A helical minibinder against a Spirochaetota anti-sigma factor antagonist

The starting design is an 86-residue minibinder that lays its second and third helices, and the loop between them, against a mostly helical face of an anti-sigma factor antagonist from Spirochaetota. All structures and binding changes here are computed predictions, not laboratory measurements.

Target: MDNINIAKDVRPGCVLLTVTGAVSSYTYGEFESRVHGALKENHVVLDLSGVTAMSSSGLGVLISAYDEGLKYQRRLCILNPSESVRRAIELTGFSEMFTVIKSLDELD

Starting design: EEEEEEEAKQEELIRELLALLRDFEKDHGVDLTSGVDEGAPVDDQIDALREVMKRAFAFMVSQGISFRSPQAREIFRVFLDLILLQ

Backbone model:
């Protein structure tokens, strides 16, 4: 039922991770591993347009990944989150921590 | 009925979060929660805790405290559970 797919695309200047499915108590560990791994390579863009649900565990991954990115002097950008995911991020009060964009063009 | 169950859960999470934060304060010699009025309406306490968590985050960054440590993970887990009940 809770399935996640994470596709990686290495681009000039960043790693793009395209996440599809639910980031839940079942899937957040894979999500965490993939995001932290990408931050060790470069700046990371998370395409969350295909994310159907984001749990408190998933939000926790975003917060810890942002902090880990600071240690490598690397950014974590969130691309095109669904309205529900965007609202969840805003409810935390930490939305300024994340750069939320609607298209890759906004990175320039 | 449903509102009463939700509010009871919110109060439970608020108490749990405050306990975790107070342990953190003792461990690190920091004041984060003194401005939280436990007699206030639940929504006001949640708003206050949102501000407390911003200060806790800034403090952890300033001290190099890992957000993946068991203590930090538990604090943020409880906070995020509370926030998502809204």
């Amino acid at each position: 039922m809770d399935n996640i797919n994470i596709a990686k695309d290495v681009r000039p200047g960043c790693v793009l991770l395209t996440v599809t499915g639910a980031v839940s108590s079942y899937t957040y560990g894979e999500f965490e591993s993939r995001v932290h791994g990408a931050l060790k390579e470069n700046h990371v863009v998370l395409d969350l347009s295909g994310v159907t649900a984001m749990s408190s565990s998933g939000l926790g991954v975003l917060i810890s990944a942002y902090d880990e990115g600071l240690k490598y002097q690397r950014r974590l950008c969130i691309l095109n989150p669904s309205e529900s995911v965007r609202r969840a991020i805003e409810l935390t009060g930490f939305s300024e921590m994340f750069t939320v964009i609607k298209s890759l063009d906004e990175l320039d | 009925e449903e509102e009463e169950e939700e509010e009871a859960k919110q109060e439970e999470l608020i108490r749990e979060l405050l306990a975790l934060l107070r342990d953190f304060e003792k461990d690190h010699g920091v004041d984060l929660t003194s401005g939280v009025d436990e007699g206030a309406p639940v929504d006001d306490q949640i708003d206050a805790l949102r501000e407390v968590m911003k200060r806790a985050f800034a403090f952890m960054v300033s001290q190099g405290i890992s957000f993946r440590s068991p203590q930090a993970r538990e604090i943020f887990r409880v906070f995020l559970d509370l926030i998502l009940l809204q």

The binder's Met53, Phe57, Phe76, Phe79, Leu80 and Leu84 cover a hydrophobic patch built around the target's Leu59, Ile63 and Phe94. Polar contacts surround it: the binder's Arg50, Arg68, Arg73 and Asp81 reach the target's Leu91 backbone, His36, Glu32 and Ser56, respectively. This design is the initial running best, and each candidate is made from, and compared with, the running best of the moment.

The first candidate changes arginine 50 to proline, phenylalanine 57 to leucine and phenylalanine 67 to arginine. In helix 2, Arg50 holds the target's Leu91 backbone and Phe57 lies against its Ile63, Tyr66, Phe94 and Met97; in the loop, Phe67 covers its Ile63, Ser64 and Asp67. Predicted binding is weaker. Arg67 forms a salt bridge with the target's Asp67, but Pro50 loses the hydrogen bond and positions 57 and 67 both leave Ile63. Lost packing and a proline within a helix are plausible causes that cannot be separated here.

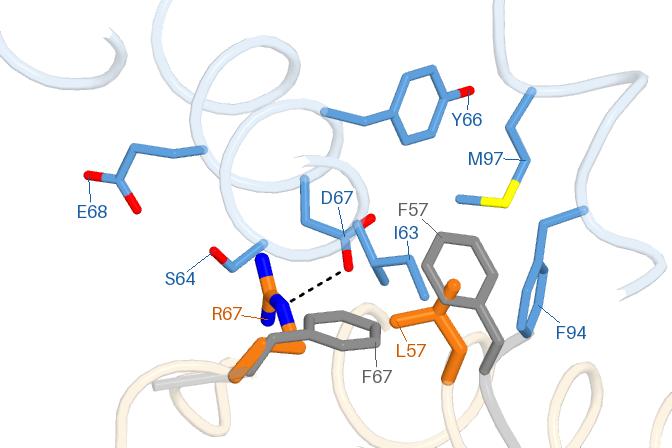
Phenylalanine 57 to leucine and phenylalanine 67 to arginine near the target's Ile63, Asp67 and Phe94, with old side chains gray, new ones orange and target residues blue. The close-ups each come from a single predicted structure, whose polar contacts are dashed; some don't hold up in repeat predictions, and the text doesn't count them.

Next comes leucine 84 to tyrosine, where helix 3 rests on the target's Ser56 and Leu59. Computed binding goes down. The tyrosine hydrogen-bonds to the target's Met54 backbone, and new polar contacts appear in the binder's loop, but its Leu80 and Asp81 lose the target's Ser56 and its Phe57 loses Ile63. The larger ring probably nudges the binder out of its seat.

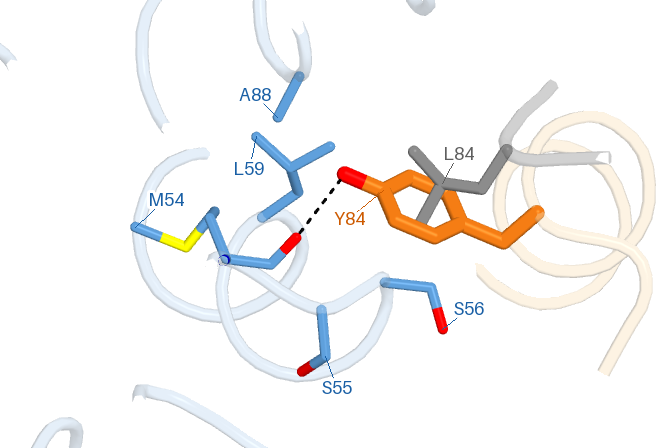
Leucine 84 to tyrosine beside the target's Met54, Ser56 and Leu59.

One turn earlier, leucine 80 to phenylalanine replaces a side chain lying among the target's Ser56, Leu59, Ile63 and Thr92. The modelled interface improves, and Phe80 joins the running best. The ring keeps those neighbours and adds the target's Gly60, while the binder's Asp81 gains a backbone hydrogen bond to Ser56. Glycine leaves a hollow on a helix surface, which the ring likely fills better than leucine.

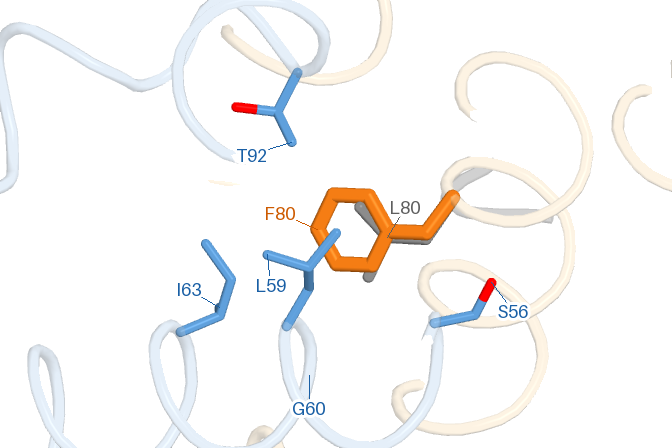
Leucine 80 to phenylalanine among the target's Leu59, Gly60, Ile63 and Thr92.

Glutamine 45 to lysine alters a helix 2 residue with no lasting target contact. Predicted binding is essentially unchanged, so Gln45 stays. The lysine finds no partner either.

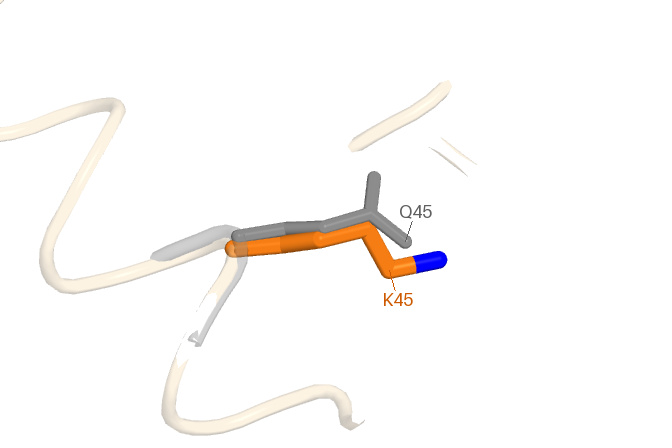
Glutamine 45 to lysine, with no target residue near enough to draw.

Isoleucine 83 to valine removes one carbon from a helix 3 side chain touching the target's Leu91 and Thr92. Computed binding goes up sharply, and Val83 is carried forward. Valine keeps both contacts, and the gains lie elsewhere: the binder's Lys54 bonds to the target's Gly93 backbone, its Phe79 meets Phe94, and its Gln86 makes a backbone hydrogen bond with Arg87. The smaller side chain may let the helices settle closer to the target.

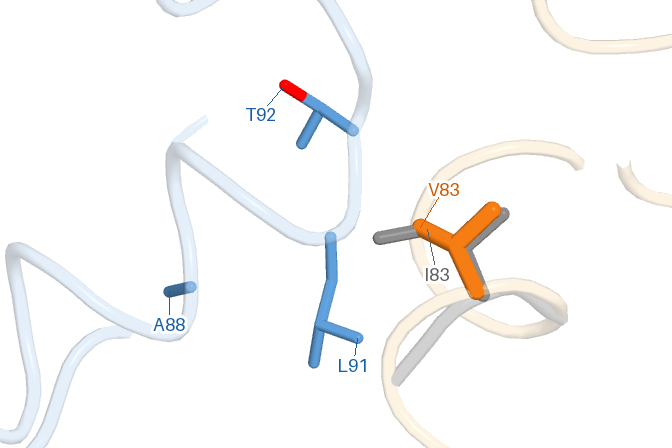
Isoleucine 83 to valine beside the target's Ala88, Leu91 and Thr92.

Glycine 35 to aspartate falls in a binder loop that does not engage the target. The modelled interface is about as good as before, and the glycine is retained. The added carboxylate makes no steady contact across the interface.

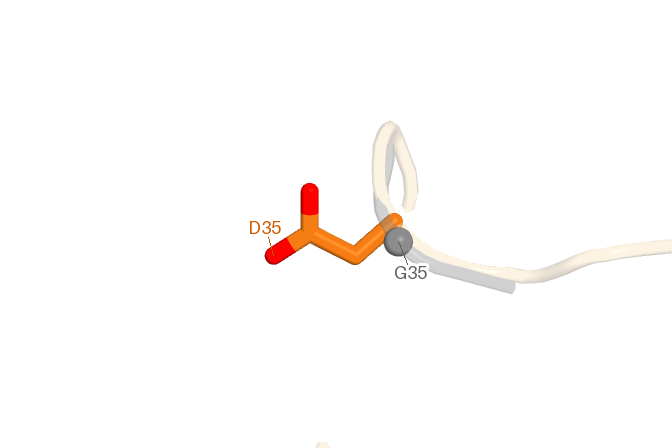
Glycine 35 to aspartate, with no target residue within drawing range.

Phenylalanine 80 to glutamate replaces the ring lying over the target's Ser56, Leu59, Gly60, Ile63 and Thr92. This is expected to reduce affinity greatly, and Phe80 remains. The binder can no longer be placed reliably, so there are no new contacts to read. Burying a charge against this largely nonpolar patch is probably too costly.

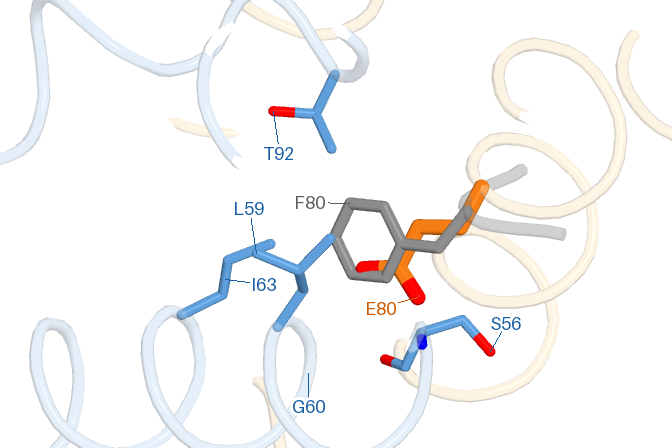
Phenylalanine 80 to glutamate, with the target's Leu59, Gly60 and Ile63.

Another candidate combines phenylalanine 57 to tyrosine, arginine 68 to tyrosine and phenylalanine 80 to tyrosine. Both phenylalanines touch the target's Ile63, while the loop arginine lies against its His36 and Ser64. Predicted binding is much weaker. Tyr68 hydrogen-bonds to the target's His36 and Glu68, but binder positions 57, 67, 76 and 80 all lose Ile63. Hydroxyls in the hydrophobic centre may prise it open, though no single substitution can be blamed.

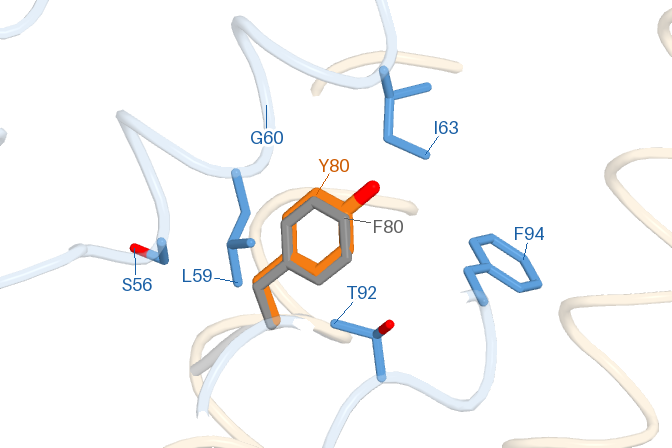
Phenylalanine 80 to tyrosine among the target's Leu59, Gly60, Ile63 and Phe94.

Phenylalanine 67 to asparagine takes the loop's ring off the target's Ile63, Ser64 and Asp67. Computed binding holds about level, and the running best stands. The asparagine gives up Ile63 but hydrogen-bonds to Asp67, which may be an even trade.

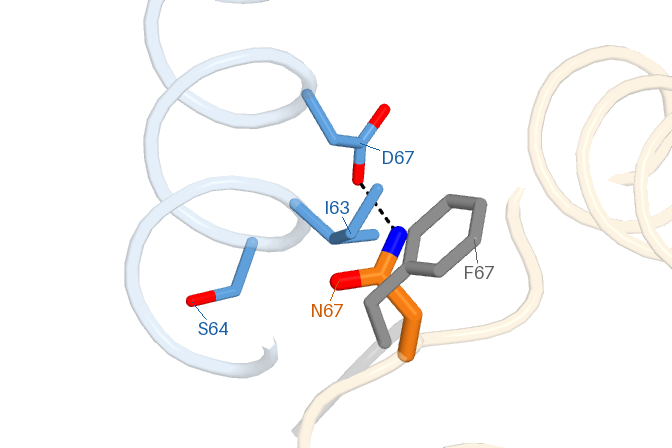
Phenylalanine 67 to asparagine near the target's Ile63, Ser64 and Asp67.

Arginine 22 to lysine, glutamine 45 to lysine and glutamate 74 to arginine change one residue in each binder helix, none in steady contact with the target. Predicted affinity hardly moves, and none is kept. The new side chains also stay unengaged, and the loss of the binder's Asp81 backbone bond to the target's Ser56 has no evident cost.

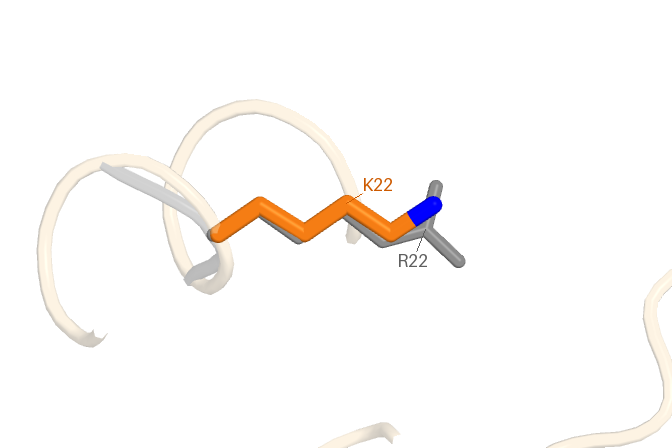
Arginine 22 to lysine, with no target residue close enough to show.

The next candidate has phenylalanine 57 to tyrosine, phenylalanine 80 to leucine and leucine 84 to methionine. The two rings share the target's Ile63, and Leu84 touches its Ser55, Ser56, Leu59 and Ala88. The modelled interface deteriorates badly. On the target, Ile63 loses binder position 57, Gly60 loses position 80 and Ser55 loses position 84. Leucine at 80 has already compared poorly with phenylalanine, so it likely explains part of the drop.

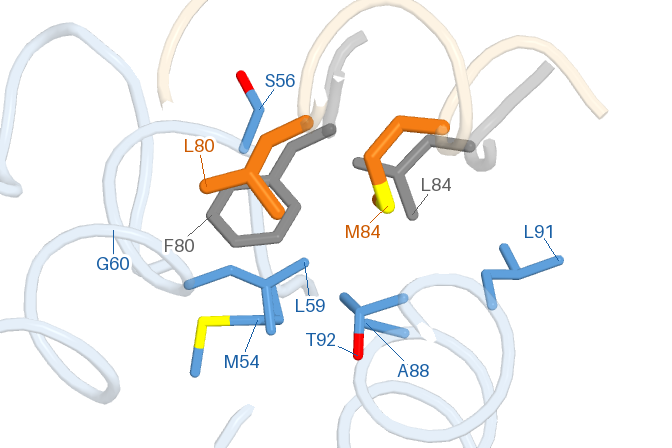
Phenylalanine 80 to leucine and leucine 84 to methionine near the target's Ser56, Leu59, Gly60 and Ala88.

Threonine 33 to glycine strips the side chain from a binder loop residue with no stable target partner. Computed binding is about the same, and Thr33 stays. The glycine is likewise unengaged; the binder's Lys54 and Phe76 lose the target's Gly93 and Ile63, respectively, without apparent penalty.

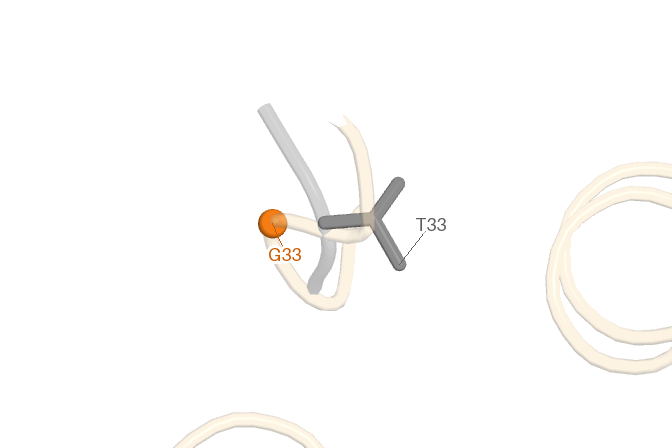
Threonine 33 to glycine, too far from the target for any of its residues to appear.

Phenylalanine 67 to lysine puts a positive charge where the ring meets the target's Ile63, Ser64 and Asp67. Predicted binding is little changed, and the lysine is not adopted. It loses Ile63 and forms a salt bridge with Asp67. Together with the asparagine, this suggests a tolerant position at the rim.

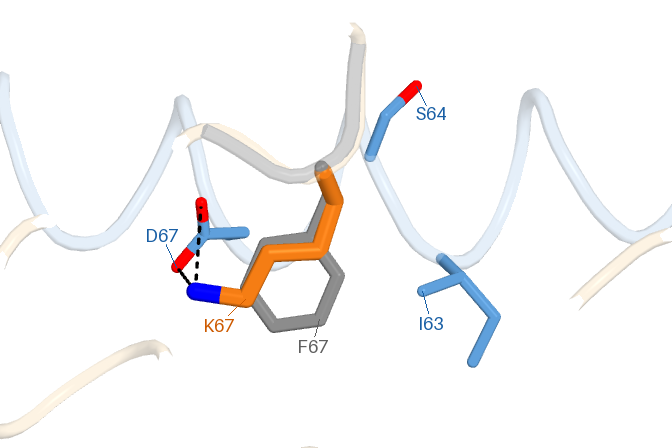
Phenylalanine 67 to lysine beside the target's Ile63, Ser64 and Asp67.

Arginine 50 to glutamate, arginine 73 to lysine and phenylalanine 80 to valine come together. The arginines hold the target's Leu91 backbone and Glu32, and the ring covers the patch around its Gly60. Computed binding goes down steeply. No dependable bound arrangement emerges, so the cause is uncertain, but valine probably underfills the hollow and glutamate cannot donate arginine's hydrogen bond.

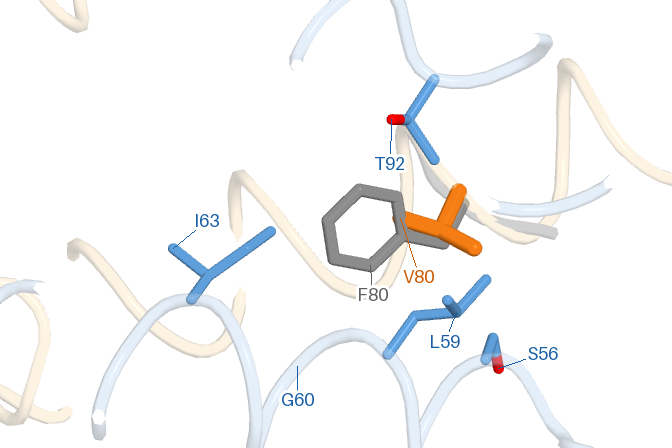
Phenylalanine 80 to valine, with the target's Leu59, Gly60, Ile63 and Thr92.

Glutamine 86 to aspartate changes the binder's C-terminal residue, which has a backbone hydrogen bond with the target's Arg87. The substitution is expected to reduce affinity, and Gln86 is kept. The aspartate makes no lasting contact, despite a charge that might suit arginine. Perhaps the chain end shifts, though the contacts do not show why.

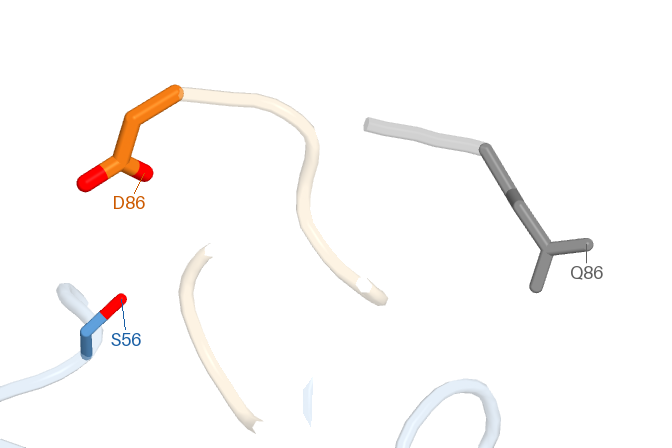
Glutamine 86 to aspartate, with the old binder laid onto the new pose and the target's Ser56 drawn.

A further candidate carries glutamate 1 to serine, valine 61 to glutamine and phenylalanine 67 to alanine. Glu1 is unengaged, Val61 in helix 2 grazes the target's Asp67 and Leu70, and Phe67 covers its Ile63, Ser64 and Asp67. Predicted binding is stronger, and all three enter the running best. Ser1 remains free, Gln61 now also brushes the target's Tyr66, Ala67 keeps its Ser64 and Asp67, and the binder's Phe57 reaches Asp67 too. A smaller loop residue may make room for Phe57, but that contact also appears with asparagine at no gain, so the cause stays open.

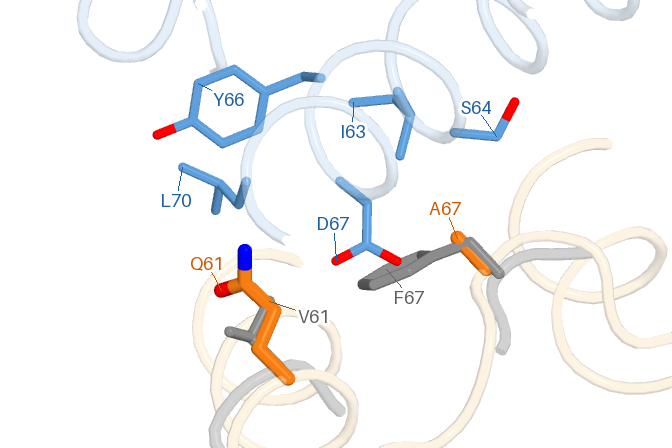
Phenylalanine 67 to alanine and valine 61 to glutamine near the target's Ser64, Tyr66, Asp67 and Leu70.

Arginine 50 to phenylalanine replaces the side chain that bonds to the target's Leu91 backbone and leans on its Thr92. The modelled interface deteriorates, so Arg50 stays. The ring touches the target's Thr92 and Gly93 but cannot make the hydrogen bond, and the binder's Val83 loses both Leu91 and Thr92. Arginine seems to fasten this edge in a way that nonpolar bulk does not.

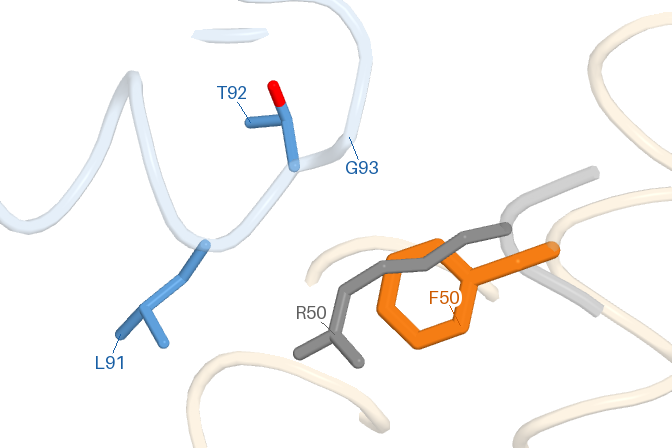
Arginine 50 to phenylalanine beside the target's Leu91, Thr92 and Gly93.

The best design overall differs from the start in having Ser1, Gln61, Ala67, Phe80 and Val83. Its predicted binding is much stronger than the starting design's, and its interface is modelled with confidence.

Final design: SEEEEEEAKQEELIRELLALLRDFEKDHGVDLTSGVDEGAPVDDQIDALREVMKRAFAFMQSQGISARSPQAREIFRVFFDLVLLQ

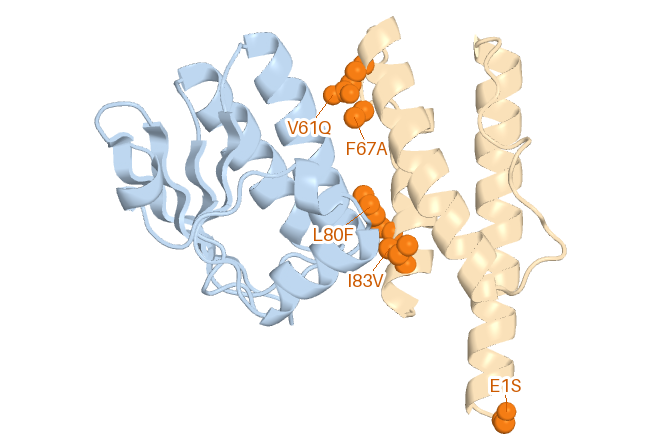
The whole final complex, with the target pale blue, the binder pale orange and side chains that differ from the start as orange spheres.

The predictions favor a binder with a closely fitted hydrophobic centre. Phenylalanine is the best residue tried at position 80, over the target's Gly60, and the binder's Met53, Phe57, Phe76 and Phe79 complete the cover of the target's Ile63 and Phe94. Beside them, modest aliphatic side chains do better: valine over isoleucine at 83, and leucine over tyrosine at 84.

At the rim, the predictions favor arginine at 50 for the target's Leu91 backbone and glutamine at 86 near its Arg87. The best design also pairs binder Lys54 with target Gly93, binder Asp81 with target Ser56, and binder Arg68 and Arg73 with target Glu32, though none of these is tested alone. Position 67 accepts small, polar or positive side chains, and substitutions away from the interface do little on their own. The things to avoid are a negative charge at 80 or 86, an aromatic ring at 50 or 84 and, on the weaker evidence of combined substitutions, hydroxylated or smaller replacements for the central rings at 57 and 80.